Target, a response regulatory domain-containing protein from Candidatus Falkowbacteria: MKEKKKANVLLVDSDKISLMYYGEILKNYFTNIYKTENGQSAKGIISQLEDKQACFDLAIIYNKLDDMPGQEICQLVRAKNQKAKIITVTTNPFSYKIANARAEGFDNYLLKPVTVQKFLEVIRD

Starting binder, a 121-residue nanobody (VHH), numbered sequentially rather than by an antibody scheme: EVQLVESGGGTVQPGGSLRLSCEVSGTISNIIAMGWDRQAPGKQRELVATIFSSGLKHYADSVKGRFAISRDKDKNTVYLEMNNLKPEDTAVYYCDVHWLVGPRGDPADSWGQGTQVTVSS

Predicted complex (target, then binder):
């Protein structure tokens, strides 16, 4: 609400339009937003932050990345910050529910297409 | 099938203005974003402006403050108001739509044939 948070935010989604959208929502709330399109690049970014003795506080990760399951990136973020808020994004409303997200290590999930209201509700808890 | 029809291109002098229109028709659902790309001769296609289904907008740095994107929800029409046009804005402008298809909601793009914008003295 008042000033942008200094928290580190990771956005991982193979769809560039989705990354742009999430960035536009978040730019008024956070100063350190990292966007990438695949899991391998996400691992590199996580490692770079670790070299600077930092970690991600918020992550938005598409559950089925082109090169690996989003769960794999979730595990890496969680390993560096047990209190990170990690949200997955999915397009499958019939078979993906909160229990699936939590079983994979995510705190919550979003269904595409994502509304601004729903996005903000989920990242706030 | 989805059809996109651009209009409003033309030739103007530097500093001039144009308004592009794109009407999207056909069977389309779950639109995520609509927008405009452009391609100048000998250059790669680049994003110009995007309006998301939420109403949020995104602009390329080169056009911020000069271009404005908007959408008419009733007609599935997207507009690009181009002001203070410069010679470097000369390009073919393509309307695009980004949407989800099928029961799995896979992302898809569709775009039109383009409309020519020429800025010359």
């Amino acid at each position: 609400m008042k000033e942008k948070k200094k928290a580190n935010v990771l956005l991982v989604d193979s769809d560039k339009i989705s990354l742009m959208y999430y960035g536009e929502i978040l730019k008024n709330y956070f100063t350190n937003i990292y966007k990438t399109e695949n899991g391998q690049s996400a691992k590199g970014i996580i490692s770079q932050l670790e070299d600077k003795q930092a970690c991600f506080d918020l992550a938005i990760i598409y559950n089925k990345l082109d090169d690996m399951p989003g769960q794999e990136i979730c595990q890496l973020v969680r390993a560096k910050n047990q209190k990170a808020k990690i949200i997955t994004v999915t397009t499958n409303p019939f078979s993906y529910k909160i229990a699936n997200a939590r079983a994979e290590g995510f705190d919550n999930y979003l269904l595409k297409p994502v509304t601004v209201q729903k996005f903000l509700e989920v990242i706030r808890d | 099938e989805v059809q996109l029809v651009e209009s409003g291109g033309g030739t103007v002098q530097p500093g001039g203005s144009l308004r592009l229109s794109c009407e999207v028709s056909g069977t389309i659902s779950n639109i995520i974003a609509m927008g405009w790309d452009r391609q100048a001769p000998g250059k790669q296609r680049e994003l110009v402006a995007t309006i998301f289904s939420s109403g949020l907008k995104h602009y390329a740095d080169s056009v911020k403050g000069r271009f404005a994107i908007s959408r008419d929800k009733d007609k599935n029409t997207v507009y690009l108001e181009m002001n203070n046009l410069k010679p470097e804005d000369t390009a073919v402008y393509y309307c695009d739509v980004h949407w989800l298809v099928g029961p799995r909601g896979d992302p898809a793009d569709s775009w039109g044939q383009g409309t020519q914008v020429t800025v010359s003295s």

The site comprised the target's helical residues I17, S18, M20, Y21, Y22, E24, I25 and V116, strand residue Y62, and loop residues D15, K64, T91 and K112 to V114. At the start, the binder's CDR2 lay along the stretch from I17 to I25, while CDR3 reached D15, T91 and K112. Every structure and binding outcome here was a prediction, with no measurement behind it. Each variant was built on and compared with the reference, the best design up to that point.

The predicted binding call for T50W/H58D/L100F was a large loss. In the binder, T50 had grazed target M20, H58 had touched M20 and hydrogen-bonded to target E24, and L100 had rested against target K112. The variant could not be placed reliably. An aspartate beside E24 might repel it, but the added bulk at 50 or 100 could also have been responsible.

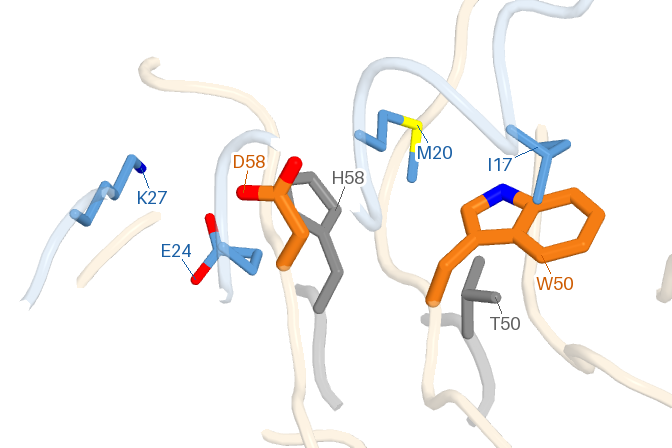
H58D and T50W near target I17, M20, E24 and K27, with old side chains gray, new ones orange and target residues blue. Dashes in these pictures mark polar contacts in a single prediction; the description keeps to bonds found in a majority of the models.

In a word, the prediction for S54T/L100V/R104I was worse. Binder S54 had hydrogen-bonded to target Y21, L100 had met target K112, and R104 had used its backbone to bond to target T91. All three new side chains branch close to the backbone, which can restrict a loop, but no dependable pose emerged to test that idea.

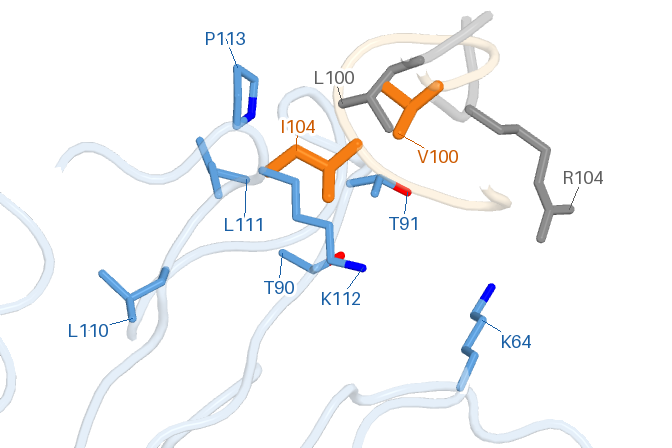
R104I and L100V, laid onto the earlier pose, near target K64, T91, K112 and P113.

The computed affinity of F52I/L56M/H58L trailed far behind that of the reference. These CDR2 residues had together covered target I17, M20, Y21, E24, I25 and V116. The replacements kept the surface hydrophobic but removed the ring at 52 and the group that bonded to E24. The binding mode became uncertain, and no single replacement could be blamed.

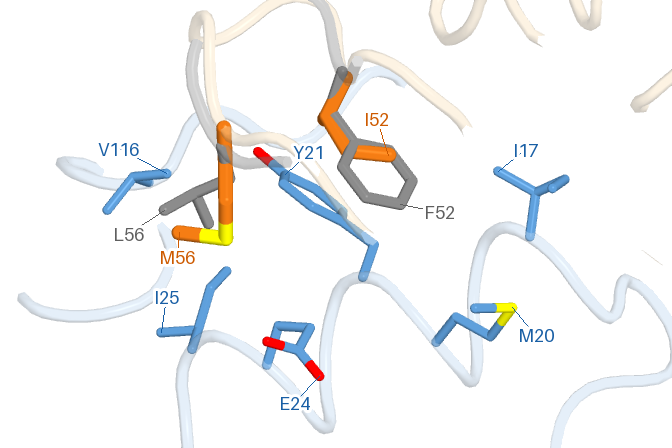
L56M and F52I near target I17, M20, Y21, I25 and V116.

The modelled verdict on T50R was improved binding. In CDR2, threonine had brushed target M20, and arginine reached both I17 and M20, though only lightly. No salt bridge appeared, so the contacts did little to explain the gain. This variant became the reference.

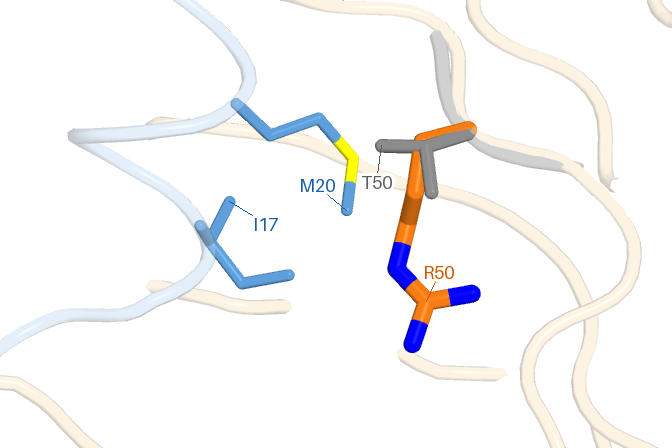
T50R beside target I17 and M20.

Checked in silico, I32Y looked like a wash. Isoleucine at this CDR1 position had only skimmed target D15, I17 and S18. Tyrosine lay against target I17, S18, Y21 and P113, the pose shifted, and binder S54 regained its hydrogen bond to Y21. The broader contact brought no net predicted benefit, and the replacement was not kept.

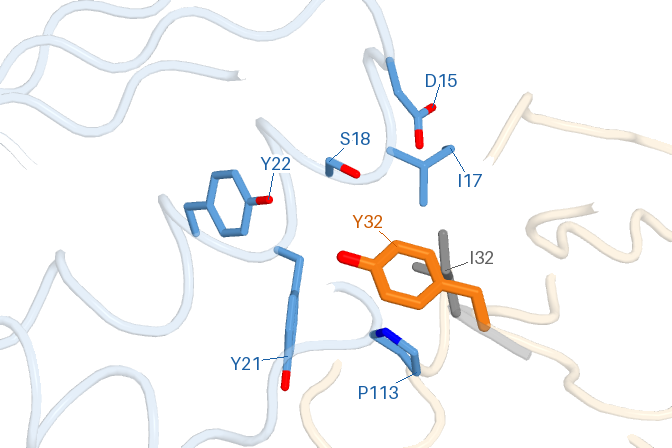
I32Y among target D15, I17, S18, Y21 and P113.

According to the model, F52I likely diminished binding severely. The binder's phenylalanine had sat against target M20 and Y21, and with isoleucine no trustworthy pose remained. A flat ring suits methionine and tyrosine neighbours, and a smaller, branched side chain presumably could not cover them in the same way.

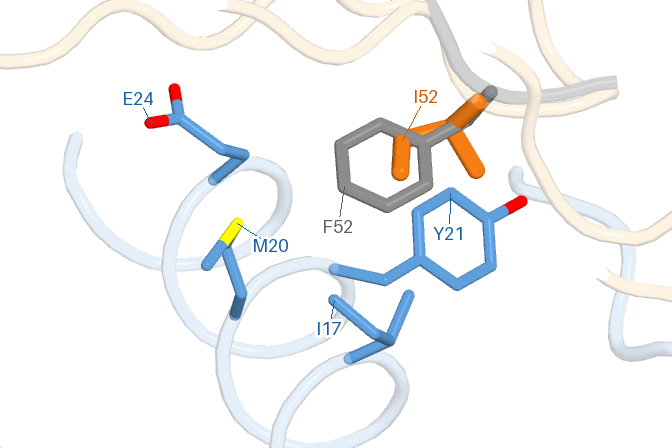
F52I, laid onto the earlier pose, near target I17, M20, Y21 and E24.

For L56F/H98Y/L100Y, the computed call was a heavy loss. Binder L56 had contacted target Y21, E24 and I25, H98 had hydrogen-bonded to target D15, and L100 had lain against target K112 and P113. Larger aromatic side chains at all three positions may have crowded the interface, but the complex was too uncertain to show where.

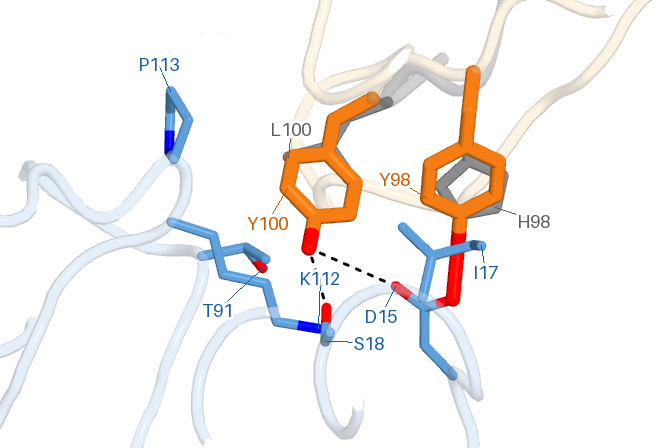
L100Y and H98Y near target D15, I17, S18, K112 and P113.

The prediction for N30G/I31L/I32L came down to much worse. In CDR1, N30 had rested on target P113, while I31 and I32 had made only glancing contacts. Glycine removed the side chain at 30 and may have loosened the loop. With no reliable pose, its effect could not be separated from that of the leucines.

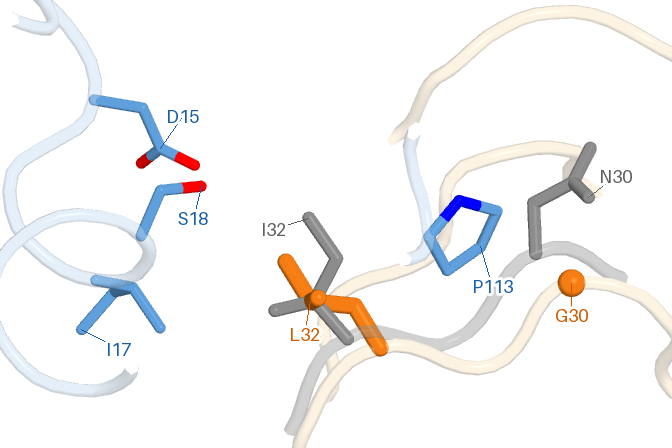
I32L and N30G, laid onto the earlier pose, near target D15, I17, S18 and P113.

The affinity predicted for F52Y fell far short of the reference's. The ring that had met target M20 and Y21 gained only a hydroxyl, yet the binder could no longer be docked convincingly. Taken with F52I, this suggested a close-fitting, nonpolar spot that needed the ring and could not accommodate a polar tip.

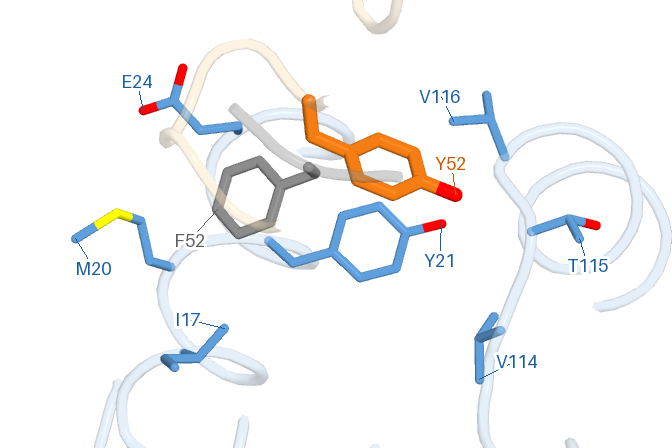
F52Y near target I17, M20, Y21, E24 and V116.

On I32Y/L100Q/R104N, the predicted verdict was stronger binding. The pose shifted, and binder Y32 lay against target Y21 and P113 and hydrogen-bonded to the backbone of V114. Q100 kept leucine's contacts with target K112 and P113 and added hydrogen bonds to S18, Y22 and the V114 backbone. N104 gave up the backbone bond to target T91 and had no steady partner.

Glutamine's amide can both donate and accept hydrogen bonds, which suits those polar groups. Since I32Y alone had been neutral, Q100 was a plausible contributor, but it was never tested by itself. All three replacements were carried into the new reference.

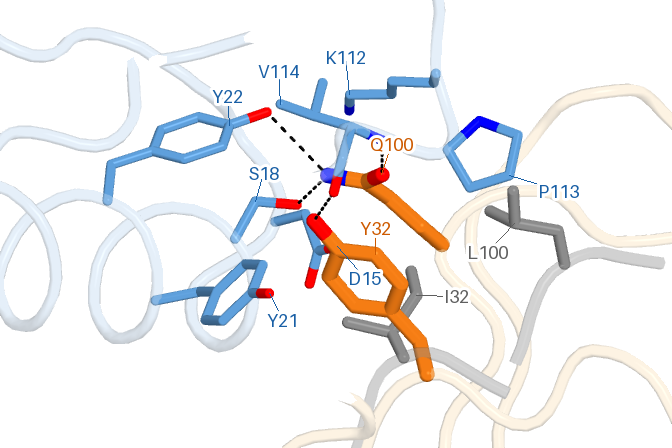
L100Q and I32Y, with the old binder laid onto the new pose, near target S18, Y21, Y22, K112, P113 and V114.

In silico, A33V/F52Y/S54R looked like a major downgrade. Binder A33 had just reached target I17, F52 had covered I17, M20 and Y21, and S54 had hydrogen-bonded to Y21. No credible pose was found. F52Y had been damaging in the previous reference and might have sufficed here, leaving the other two replacements unjudged.

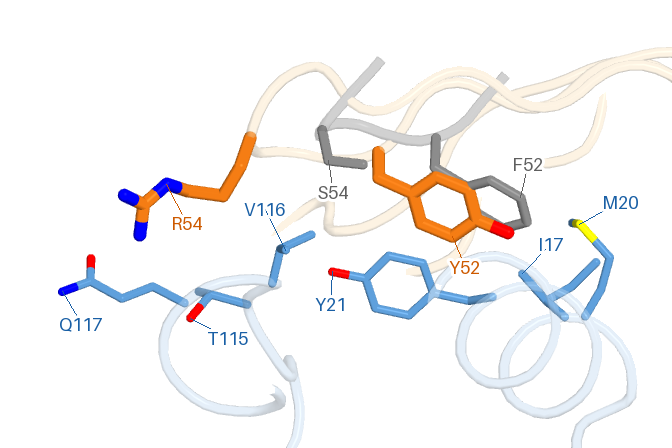
F52Y and S54R near target I17, M20, Y21 and V116.

The model indicated that H98Y likely weakened binding sharply. Tyrosine at this CDR3 position kept the contact with target I17 but lost histidine's hydrogen bond to target D15. Binder Q100 also lost touch with target P113, although L56 picked up target V116. The compact histidine probably placed a donor beside the carboxylate in a way that the longer tyrosine could not.

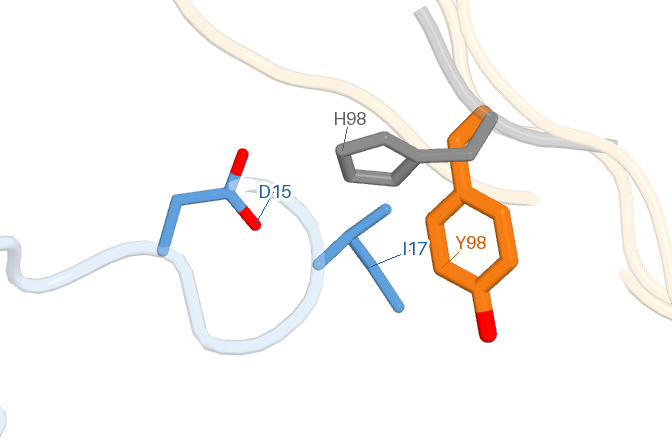
H98Y beside target D15 and I17.

The binding call for Y32F was a predicted gain. The binder's ring lost its hydrogen bond to the target V114 backbone and its contact with P113, and lay against target I17 and Y21 instead. Binder S54 also lost its close contact with Y21. Fitting against that hydrophobic pair was apparently worth more than the hydroxyl's bond. F32 joined the reference.

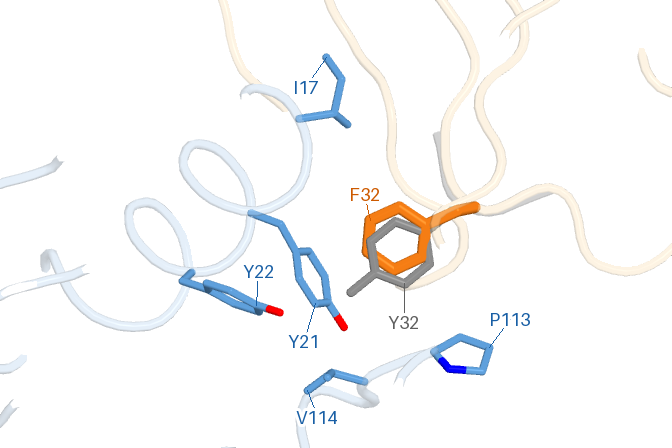
Y32F near target I17, Y21, Y22, P113 and V114.

Summed up briefly, F32V was predicted to be far worse. Valine only grazed target I17 and no longer reached Y21. Binder Q100 lost its hydrogen bonds to target S18 and Y22, and R50 moved from target I17 to M20. New contacts from binder L56 to target V116 and from the N104 backbone to target T91 did not compensate. The ring may have both filled space and steadied its neighbours.

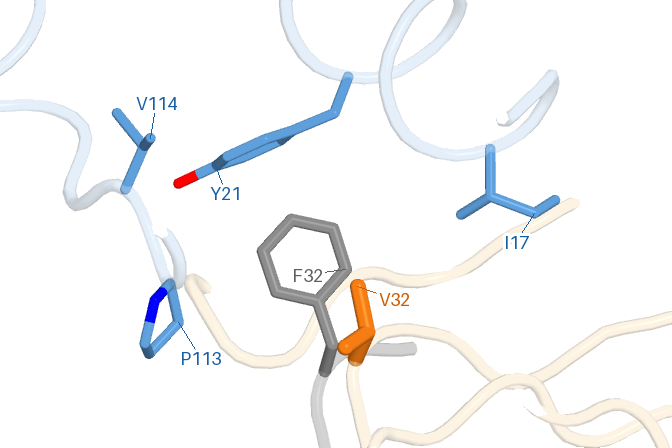
F32V near target I17, Y21, P113 and V114.

The expected affinity of G105A was below that of the reference. This CDR3 glycine had brushed target Y62 and T91, and alanine brushed only T91. Binder P103 gained contact with target P93 and N104 formed a backbone bond with T91, but Q100 lost its bonds to target Y22 and V114, and V101 left target K112. Glycine probably allowed a loop shape that held Q100 in place.

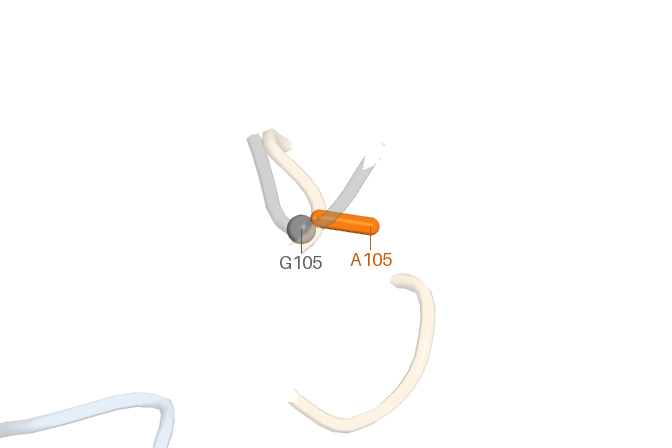
G105A, with no target residue close enough to be drawn.

The computed verdict on F32H/F52L/P107L was greatly reduced binding. Both binder phenylalanines had contacted target I17 and Y21, and P107 had sat against target D15. The variant made one ring polar, removed the other and gave up proline's rigidity. Any of these could have mattered, and no pose was certain enough to tell.

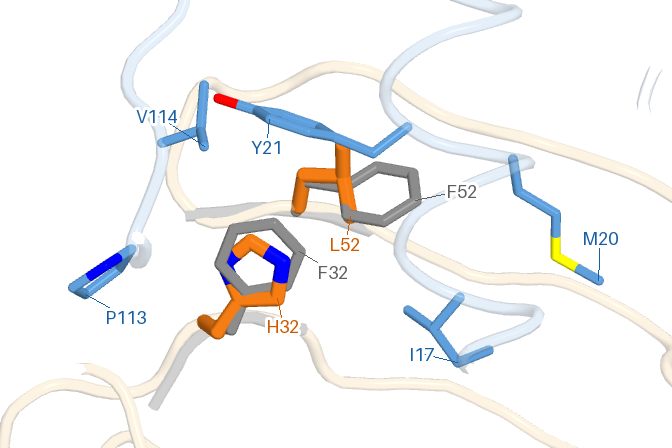
F32H and F52L, laid onto the earlier pose, near target I17, M20, Y21 and P113.

Checked computationally, F32I looked like a steep downgrade. Like valine, isoleucine made only faint contact with target I17 and missed Y21. Isoleucine had matched tyrosine while the binder still carried L100 and R104, so the value of a ring at 32 seemed to depend on which ring it was and possibly on the accompanying CDR3.

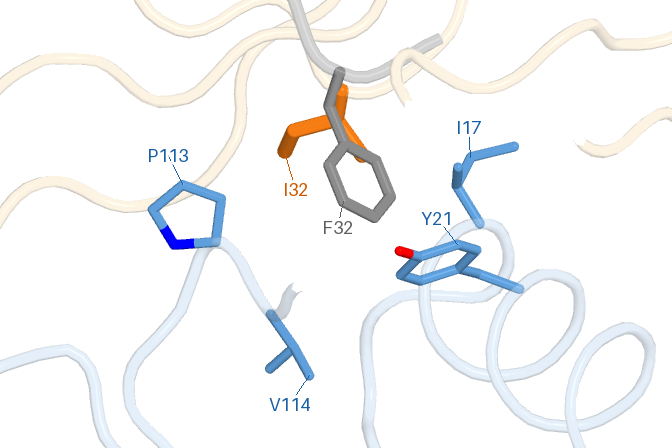
F32I near target I17, Y21, P113 and V114.

By the model's account, F32I/H58I/H98F likely cut binding substantially. In a shifted pose, binder I32 met target Y21 but not I17, and L56 lost Y21. I58 still touched target E24 and F98 still touched I17, but neither could make histidine's hydrogen bond, to E24 and D15 respectively. F32I alone had already caused a large predicted loss, so the cost of the other replacements was unclear.

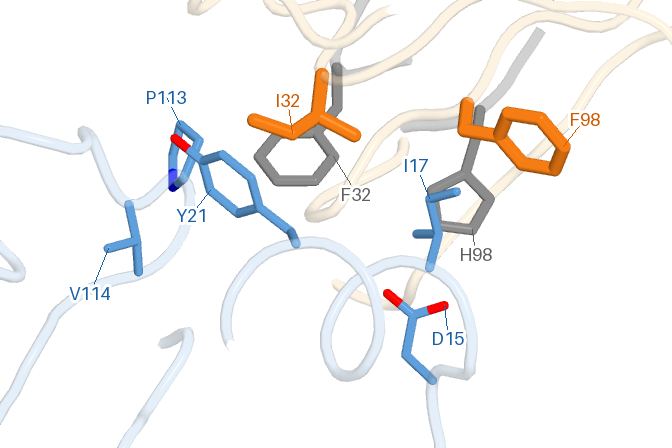
F32I and H98F near target D15, I17, Y21 and P113.

The best design overall carried I32F/T50R/L100Q/R104N. It was predicted to bind far better than the starting nanobody, and its interface was modelled with confidence.

Final sequence: EVQLVESGGGTVQPGGSLRLSCEVSGTISNIFAMGWDRQAPGKQRELVARIFSSGLKHYADSVKGRFAISRDKDKNTVYLEMNNLKPEDTAVYYCDVHWQVGPNGDPADSWGQGTQVTVSS

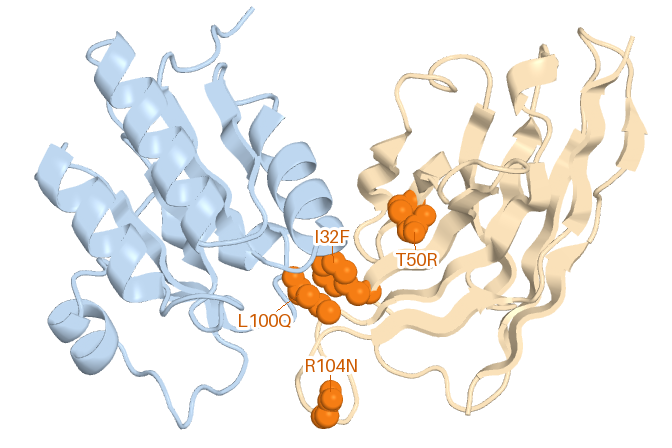
The final complex, with the target pale blue, the binder pale orange and the side chains that differ from the start as orange spheres.

Against this target, the predictions favored nonpolar rings over the helical patch of I17, M20 and Y21, supplied by binder F32 and F52 and flanked by L47 and L56. Arginine was preferred to threonine at binder position 50, for unclear reasons. Around that patch, the favored binder offered well-placed polar partners: H98 for target D15, Q100 for target S18, Y22 and the V114 backbone, and H58 for target E24, although positions 58 and 100 were never changed alone. Binder D106 also formed a salt bridge with target K64, which went untested.

The predictions argued against branched aliphatic side chains in place of either phenylalanine, a hydroxyl on either ring (especially at 52), tyrosine at 98, and even a methyl group at binder G105.